Shaping a nanobody against a Herbiconiux regulator

The starting design is a nanobody of 121 residues, set against a largely helical surface of a putative transcriptional regulator from Herbiconiux. The target sequence may be just one domain of that protein. Every structure and binding change here comes from a computational model, and none is measured.

Target: MGGLPVCDVEVVYSVLGIDPARPELLRTLLALGPTTVEAAARAAGLSDGAALQRDVDELVAAGLVHETADAGERLFTADATAIEAMFHSLWRHIDRFGI

Starting nanobody: QVQLQESGGGLVQPGGSLRLSCAASGRILSNALYSWFRQAPGKEREFVAVANLLLGFAFYADSVQGRFTVSRDDAKNTVYLQMNSLKPEDTAVYYCAIVNLLPGGSFEIYWGQGTQVTVSS

Folding the sequences together gives this model.
């Protein structure tokens, strides 16, 4: 995959784990564009709290979500290109086992 | 343990459509990957499609891009492959496979038994 970032397998599994909260958050952020954690939680039907903020922070650290500031509010935007690269990296990882 | 049953195969003329179904029983994780493969006689099995339906991302083999679509019926634990504009080269046994992603970076793969698709005049 020339030109696309290669995502660490451990990061991919942390995002795609058993709990659907992180994929739901990513899907919601992709749909809304720049938004607050509170607005994203409301749209996704997720509980807004410390656990959700930790999920957002980890997605930012993984490069899948970008944080900006606007008028004293923290805004978060999903990076569709990075998320697609994560999916490709996951599939390449699985494919190496001879699917 | 997951068991898969494909259905919907058959004989269709070029340009026609079919929808394959993959009914699953057992524990499928919400982040599972749903995939389709096919194997024509005398050829190696080839990738057709893979999707993570929770995130809404999918990709397809170049040969089927724009003609085939993966979808899910949430109420029936069933995954579909909609095949449009079928060509004789699409003739193959089609297999569904479900990949459950496990903690620690491992995964489980479950295969169906296959369903025959024949595209012929």
């Amino acid at each position: 995959m020339g030109g696309l970032p290669v995502c660490d397998v451990e990061v991919v599994y942390s995002v795609l784990g058993i709990d659907p909260a992180r994929p739901e958050l990513l899907r919601t952020l992709l749909a809304l564009g720049p938004t607050t954690v509170e607005a994203a939680a409301r749209a996704a039907g997720l509980s807004d709290g410390a656990a959700l903020q930790r999920d957002v922070d980890e997605l930012v650290a993984a490069g899948l979500v970008h944080e900006t500031a606007d008028a004293g509010e923290r805004l978060f935007t999903a990076d569709a290109t990075a998320i697609e690269a994560m999916f490709h990296s996951l599939w390449r990882h699985i494919d190496r086992f001879g699917i | 343990q997951v068991q898969l049953q494909e259905s919907g195969g058959g004989l269709v003329q070029p340009g026609g459509s079919l929808r394959l179904s993959c009914a699953a029983s057992g524990r499928i994780l919400s982040n599972a990957l749903y995939s389709w493969f096919r194997q024509a006689p005398g050829k190696e099995r080839e990738f057709v499609a893979v999707a993570n339906l929770l995130l809404g991302f999918a990709f397809y083999a170049d040969s089927v891009q724009g003609r085939f679509t993966v979808s899910r019926d949430d109420a029936k634990n069933t995954v579909y492959l909609q095949m449009n504009s079928l060509k004789p080269e699409d003739t193959a046994v089609y297999y569904c496979a479900i990949v459950n992603l496990l903690p620690g970076g491992s995964f489980e793969i479950y295969w169906g038994q296959g369903t025959q698709v024949t595209v012929s005049s």

Residues are numbered sequentially along each chain, without an antibody numbering scheme. The nanobody's CDR2 loop lies across target Pro23, Leu26 and Phe87, while CDR3 reaches target Tyr13, Leu16, Ile94 and Phe97. Framework aromatics cover target Trp91 and Ile99, and Asn31 in CDR1 hydrogen bonds to the target backbone at Leu16 and Gly17. Each variant is made from the working design, the best so far, and compared with it.

1. With L29M/L54Y/V99F/F107L, predicted affinity for the target stays about where it was. Binder Phe99 packs against target Trp91, Ile94 and Ile99, and Tyr54 adds a backbone hydrogen bond with target Arg27. However, Leu107 trades target Phe97 for Val9, and Asn31 loses its bond to target Leu16. Gains and losses may cancel, and the starting design stays.

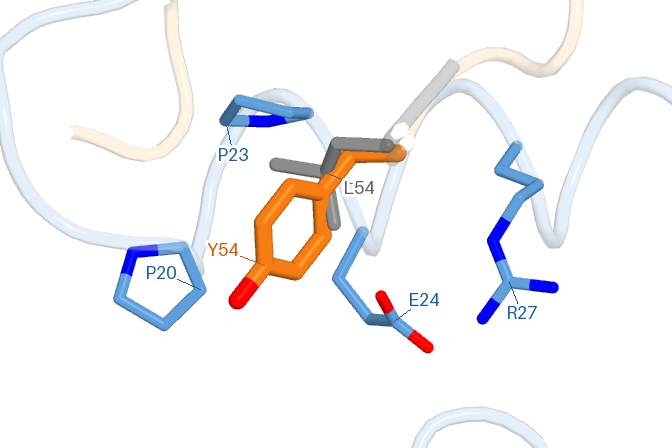
L54Y near target Pro23 and Arg27, with the old side chain gray, the new one orange and target residues blue. Only one of the repeated predictions is pictured each time, with dashes for its possible hydrogen bonds; the text goes by what most predictions agree on, which may be fewer bonds.

2. The R27K/S30Q/A58Y/G105N substitutions are roughly neutral for predicted affinity. Binder positions 27, 30 and 58 have little contact before or after. Asn105 packs against target Tyr13, but its backbone hydrogen bond goes to target His93 where glycine's went to Tyr13. The set is not kept.

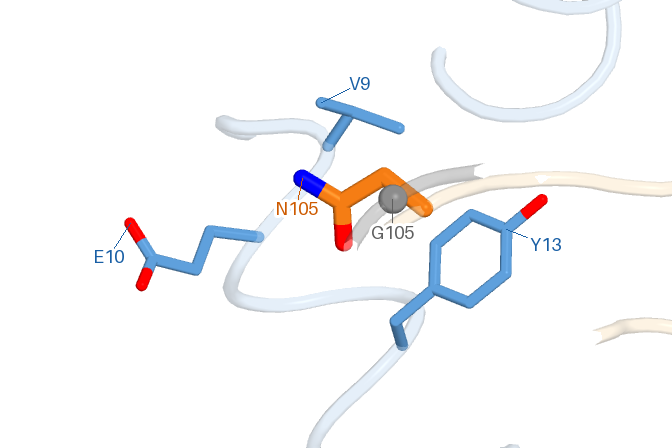
G105N beside target Val9, Glu10 and Tyr13.

3. Per the model, N52L/F57V/A58S/F59H probably enhances recognition of the target, and it becomes the working design. Leu52 keeps asparagine's contact with target Phe87 and also reaches Leu16, a nonpolar pair that should suit leucine. Val57 and His59 touch less than the phenylalanines did, holding only target Phe87 and His88 respectively. Elsewhere, Leu55 gains target Ile83, and the Gly105 backbone bonds to target His93. No single substitution can take the credit.

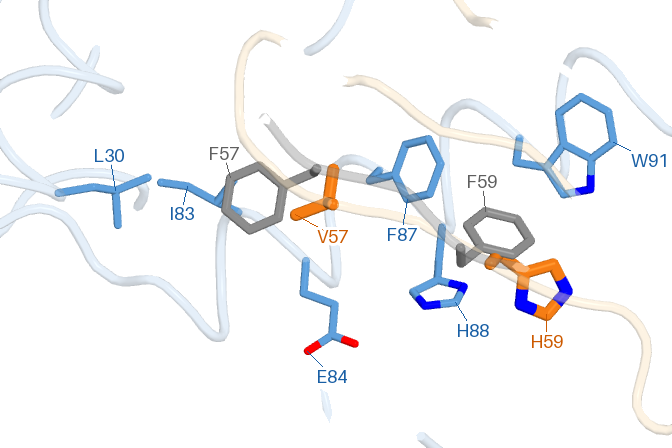
F57V and F59H near target Ile83, Glu84, Phe87, His88 and Trp91.

4. With L29F, computed affinity hardly moves. This CDR1 leucine has no stable contact, and phenylalanine only grazes target Ile18, probably too little to matter. Leu29 stays.

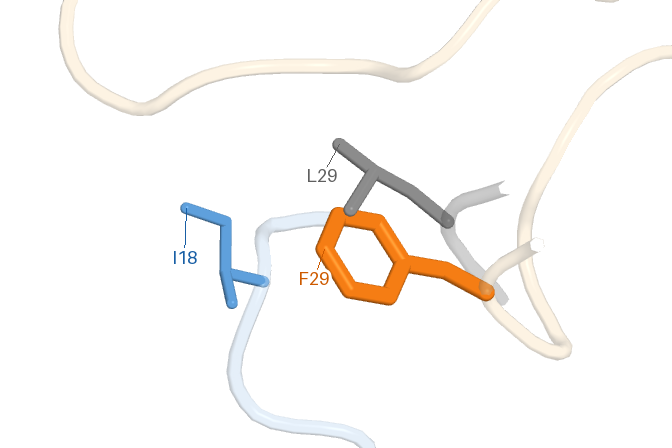
L29F near target Ile18.

5. The L52F substitution sharply reduces predicted affinity. The ring touches the same target residues as leucine, Leu16 and Phe87, but its neighbors suffer: Asn31 loses its packing and hydrogen bond with target Leu16, and Leu55 leaves target Ile83 while gaining Pro23. The extra bulk seems to disturb the fit, so Leu52 stays.

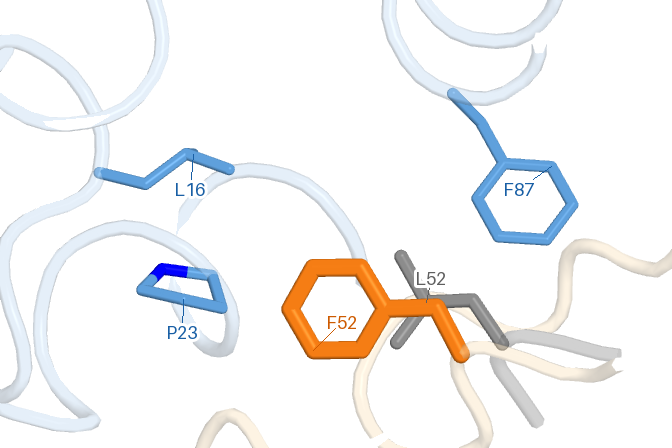
L52F among target Leu16, Pro23 and Phe87.

6. Per the model, G105T probably improves recognition, and it joins the working design. Glycine offered only a backbone hydrogen bond to target His93. Threonine keeps it, adds one to target Tyr13, and packs against target Val9, Glu10 and Tyr13. Framework Arg45 also gains a bond to the backbone of target Ile99. A small, branched side chain appears to fill space that glycine left empty.

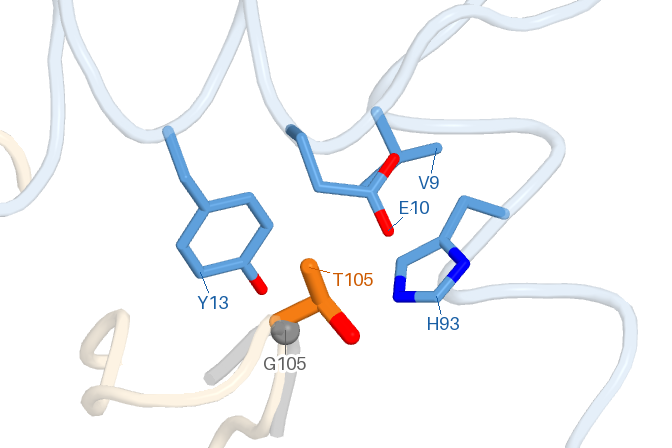
G105T with target Val9, Glu10, Tyr13 and His93.

7. With L55H/F107W, predicted affinity falls steeply. Leu55 packed against target Leu26, Arg27 and Ile83, whereas the more polar histidine merely brushes Glu24 and Arg27. Trp107 keeps target Ile94 and Phe97 but exchanges Ile99 for His93, and Asn31 lets go of target Leu16. Either substitution could be responsible, and neither is kept.

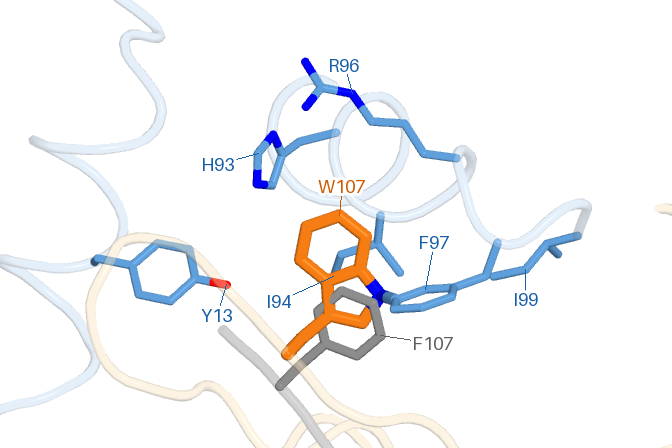
F107W near target His93, Ile94, Phe97 and Ile99.

8. The L52H substitution reduces predicted affinity and is dropped. Histidine retains target Leu16 and Phe87 and adds Pro23, but Leu55 loses target Arg27 and Phe107 loses target Ile99. A polar ring probably fits this greasy spot less well than leucine, even though it touches more.

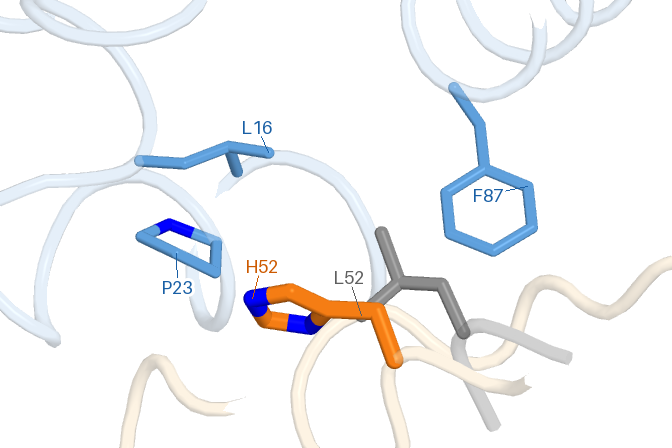
L52H among target Leu16, Pro23 and Phe87.

9. Per the model, V57I/L102E probably impairs recognition severely, leaving no reliable bound structure. In the working design, which stands, Val57 packs against target Glu84 and Phe87, and Leu102 only skims target Tyr13. Added bulk at 57 or a new charge at 102 might be at fault, but there are no new contacts to judge by.

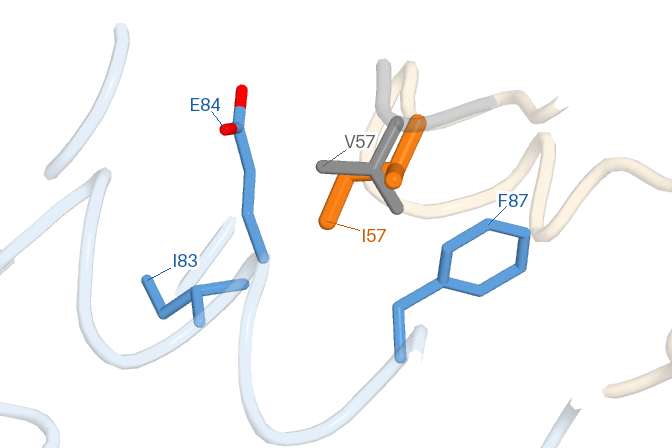
V57I near target Ile83, Glu84 and Phe87.

10. With L52V/I109L, modelled affinity drops sharply, and both are discarded. Val52 still touches target Leu16 and Phe87, and Leu109 still touches target Ile99. Around them, Val50 loses target Phe87, Phe37 and Arg45 lose target Ile99, and Leu55 gains target Leu16, Pro23 and Phe87. Even conservative substitutions can apparently shift how the whole interface sits.

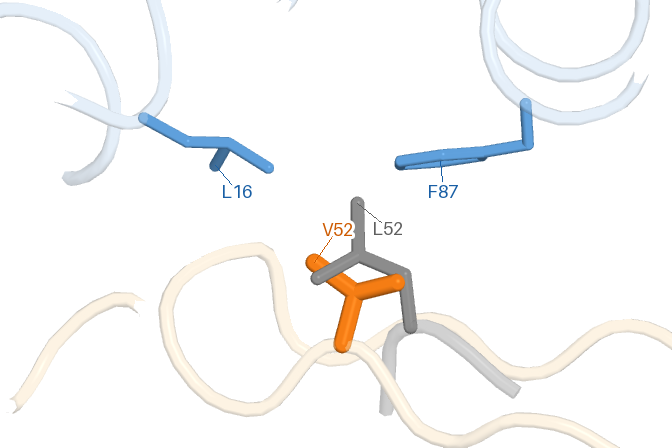
L52V beside target Leu16 and Phe87.

11. The N31E/L55V substitutions greatly reduce predicted affinity and are not kept. Glutamate's side chain cannot donate a hydrogen bond as asparagine's can, and Glu31 loses the bond to the backbone of target Leu16. The shorter Val55 touches target Pro23 in place of Leu26, Arg27 and Ile83. Both losses plausibly contribute.

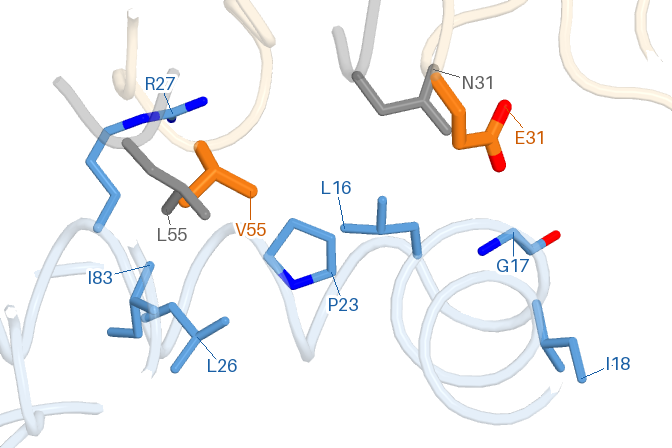
L55V and N31E with target Leu16, Gly17, Pro23, Leu26, Arg27 and Ile83.

12. Per the model, L33H/S58K/L101H/S106T probably weakens recognition drastically, with no trustworthy placement on the target. Leu33 had packed against target Leu90 and Trp91, and Leu101 against target Tyr13, Leu16 and Leu90. Putting histidines on this hydrophobic patch is a likely cause, though the other substitutions cannot be cleared. The working design stands.

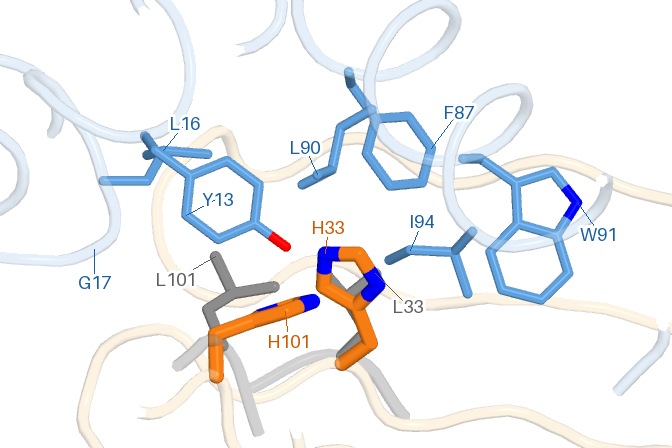
L101H and L33H laid onto the working design's pose, near target Tyr13, Leu16, Leu90 and Trp91.

13. With L54P/L101D, predicted affinity plunges, and again no dependable complex emerges. Aspartate would put a charge where Leu101 meets target Leu16 and Leu90. Proline replaces a leucine resting on target Pro23 and could distort CDR2. The two effects cannot be separated, and both leucines stay.

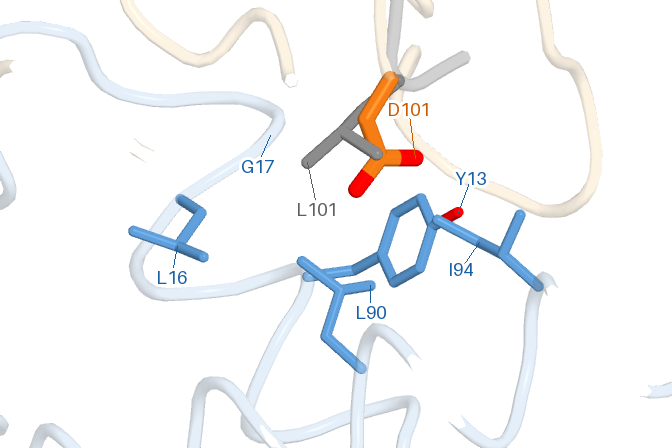
L101D laid onto the working design's pose, near target Tyr13, Leu16 and Leu90.

14. The N31Y substitution strongly reduces predicted affinity and is set aside. Asparagine packed against target Leu16 and bonded to its backbone. Tyrosine instead bonds to the backbone of target Ile18 and packs against Ile18 and Pro23. Binder Thr105 and Ser106 also lose their backbone bonds to target Tyr13, suggesting that the large ring unsettles CDR3 as well.

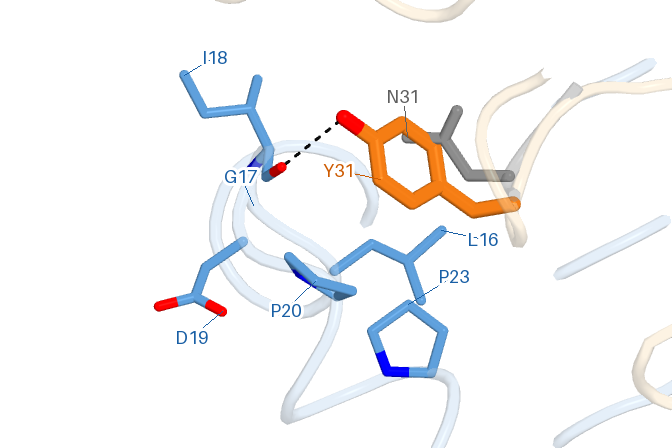
N31Y near target Leu16, Gly17, Ile18 and Pro23.

15. Per the model, S58T/S106M probably leaves recognition intact. Position 58 remains marginal, and Met106 keeps serine's hydrogen bond to target Tyr13, which uses the binder's backbone and so need not depend on the side chain. Leu55 gains target Leu30, while Val99 loses target Ile94 and Thr105 its bond to Tyr13. The working design is unchanged.

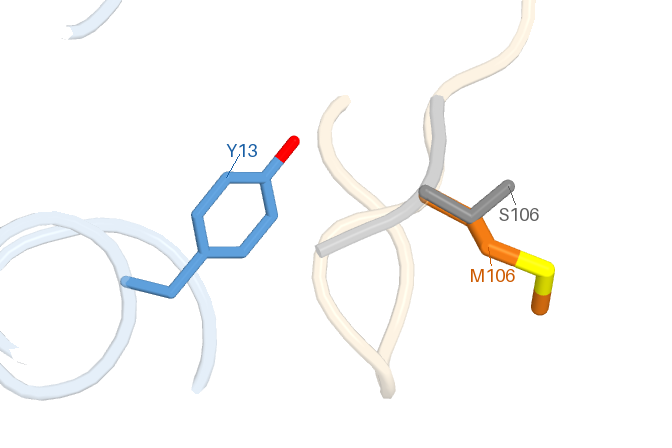
S106M beside target Tyr13.

16. With V50I/L54F/L101I/I109D, computed affinity falls a long way. Ile101 preserves leucine's contacts, and Phe54 adds target Glu24 and Arg27. But Ile50 loses target Phe87, Asp109 abandons target Ile99, and Arg45 loses its bond there. A charge facing a nonpolar partner is one plausible culprit among several. None of these is carried forward.

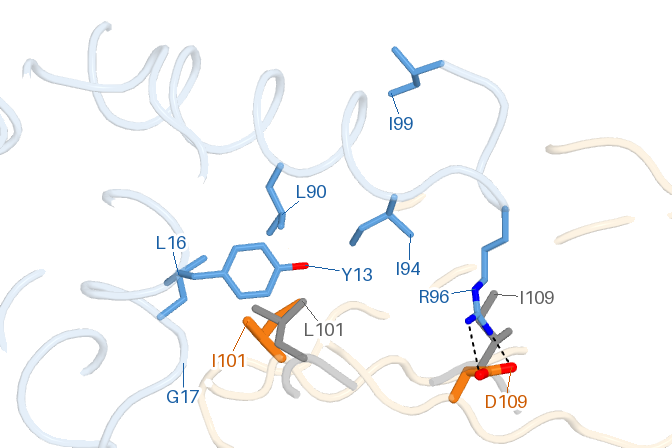
L101I and I109D with target Tyr13, Leu16, Leu90 and Ile99.

17. The N100Q/S106G substitutions enhance predicted affinity and enter the working design. Position 100 has no stable target contact either way, and Gly106 keeps the backbone bond to target Tyr13. The only added contact is between His59 and target Phe87. Glycine may let CDR3 settle more comfortably, but the contacts do little to explain the gain.

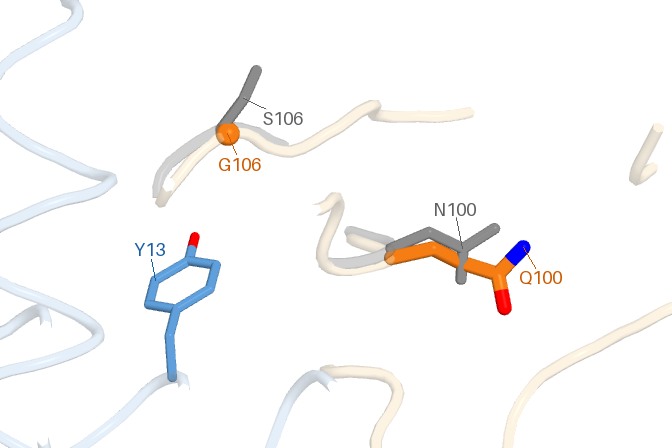
S106G and N100Q with target Tyr13.

18. Per the model, V57F/H59F/T105P/G106S probably impairs recognition, so it is not adopted. The restored phenylalanines cover more surface, with Phe57 adding target Leu30, Ala80 and Ile83, and Phe59 adding target Trp91. Yet Pro105, which has no backbone NH, loses threonine's hydrogen bonds to target Tyr13 and His93, and Leu55 loses target Ile83. These losses may outweigh the extra packing.

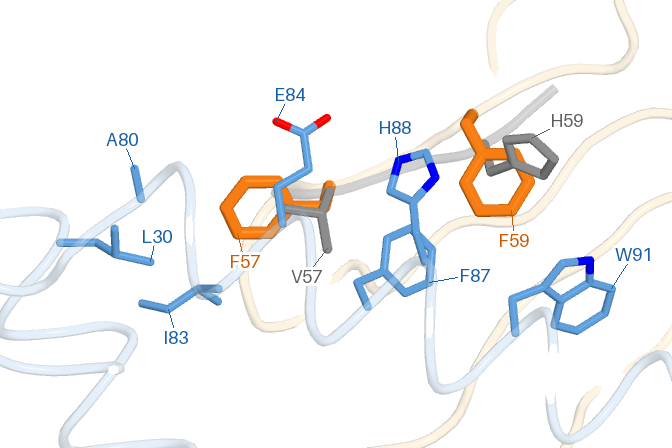
V57F and H59F near target Leu30, Ile83, Glu84, Phe87, His88 and Trp91.

The best design overall is variant 17, carrying N52L/F57V/A58S/F59H/N100Q/G105T/S106G. It is predicted to bind far better than the start, and its interface is modelled with confidence.

Final nanobody: QVQLQESGGGLVQPGGSLRLSCAASGRILSNALYSWFRQAPGKEREFVAVALLLLGVSHYADSVQGRFTVSRDDAKNTVYLQMNSLKPEDTAVYYCAIVQLLPGTGFEIYWGQGTQVTVSS

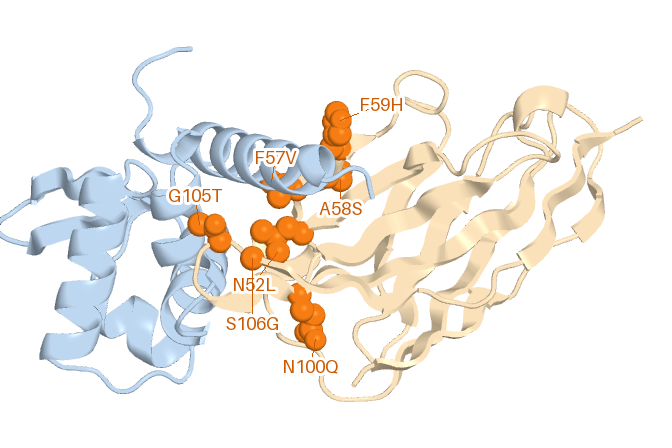
The final complex, with the target pale blue, the binder pale orange and side chains that differ from the start as orange spheres.

For this target, the predictions favor a closely fitted hydrophobic surface. Binder position 52 does best with leucine against target Leu16 and Phe87, and does worse with either ring tried. Leu55 covers target Leu26, Arg27, Leu30 and Ile83, while Leu33 and Leu101 meet at target Leu90. Binder Phe37, Phe47 and Val50 cover target Trp91, and Phe107 and Ile109 hold the end of the target around Ile94, Phe97 and Ile99. The case for these positions other than 52 rests on contacts and combined substitutions, as does that for Val57 and His59 beside target Phe87.

The favored polar residues are small: Asn31 bonding to the backbone of target Leu16, and Thr105 packing against target Tyr13 with backbone bonds to Tyr13 and His93. Gly106 is favored together with Gln100, while binder positions 29 and 58 look more forgiving. The predictions argue against bulky rings at 31 and 52 and, less directly, against polar or charged side chains at 33, 55, 101 and 109 and prolines at 54 and 105. Touching more of the target is not enough, particularly when it displaces neighboring contacts.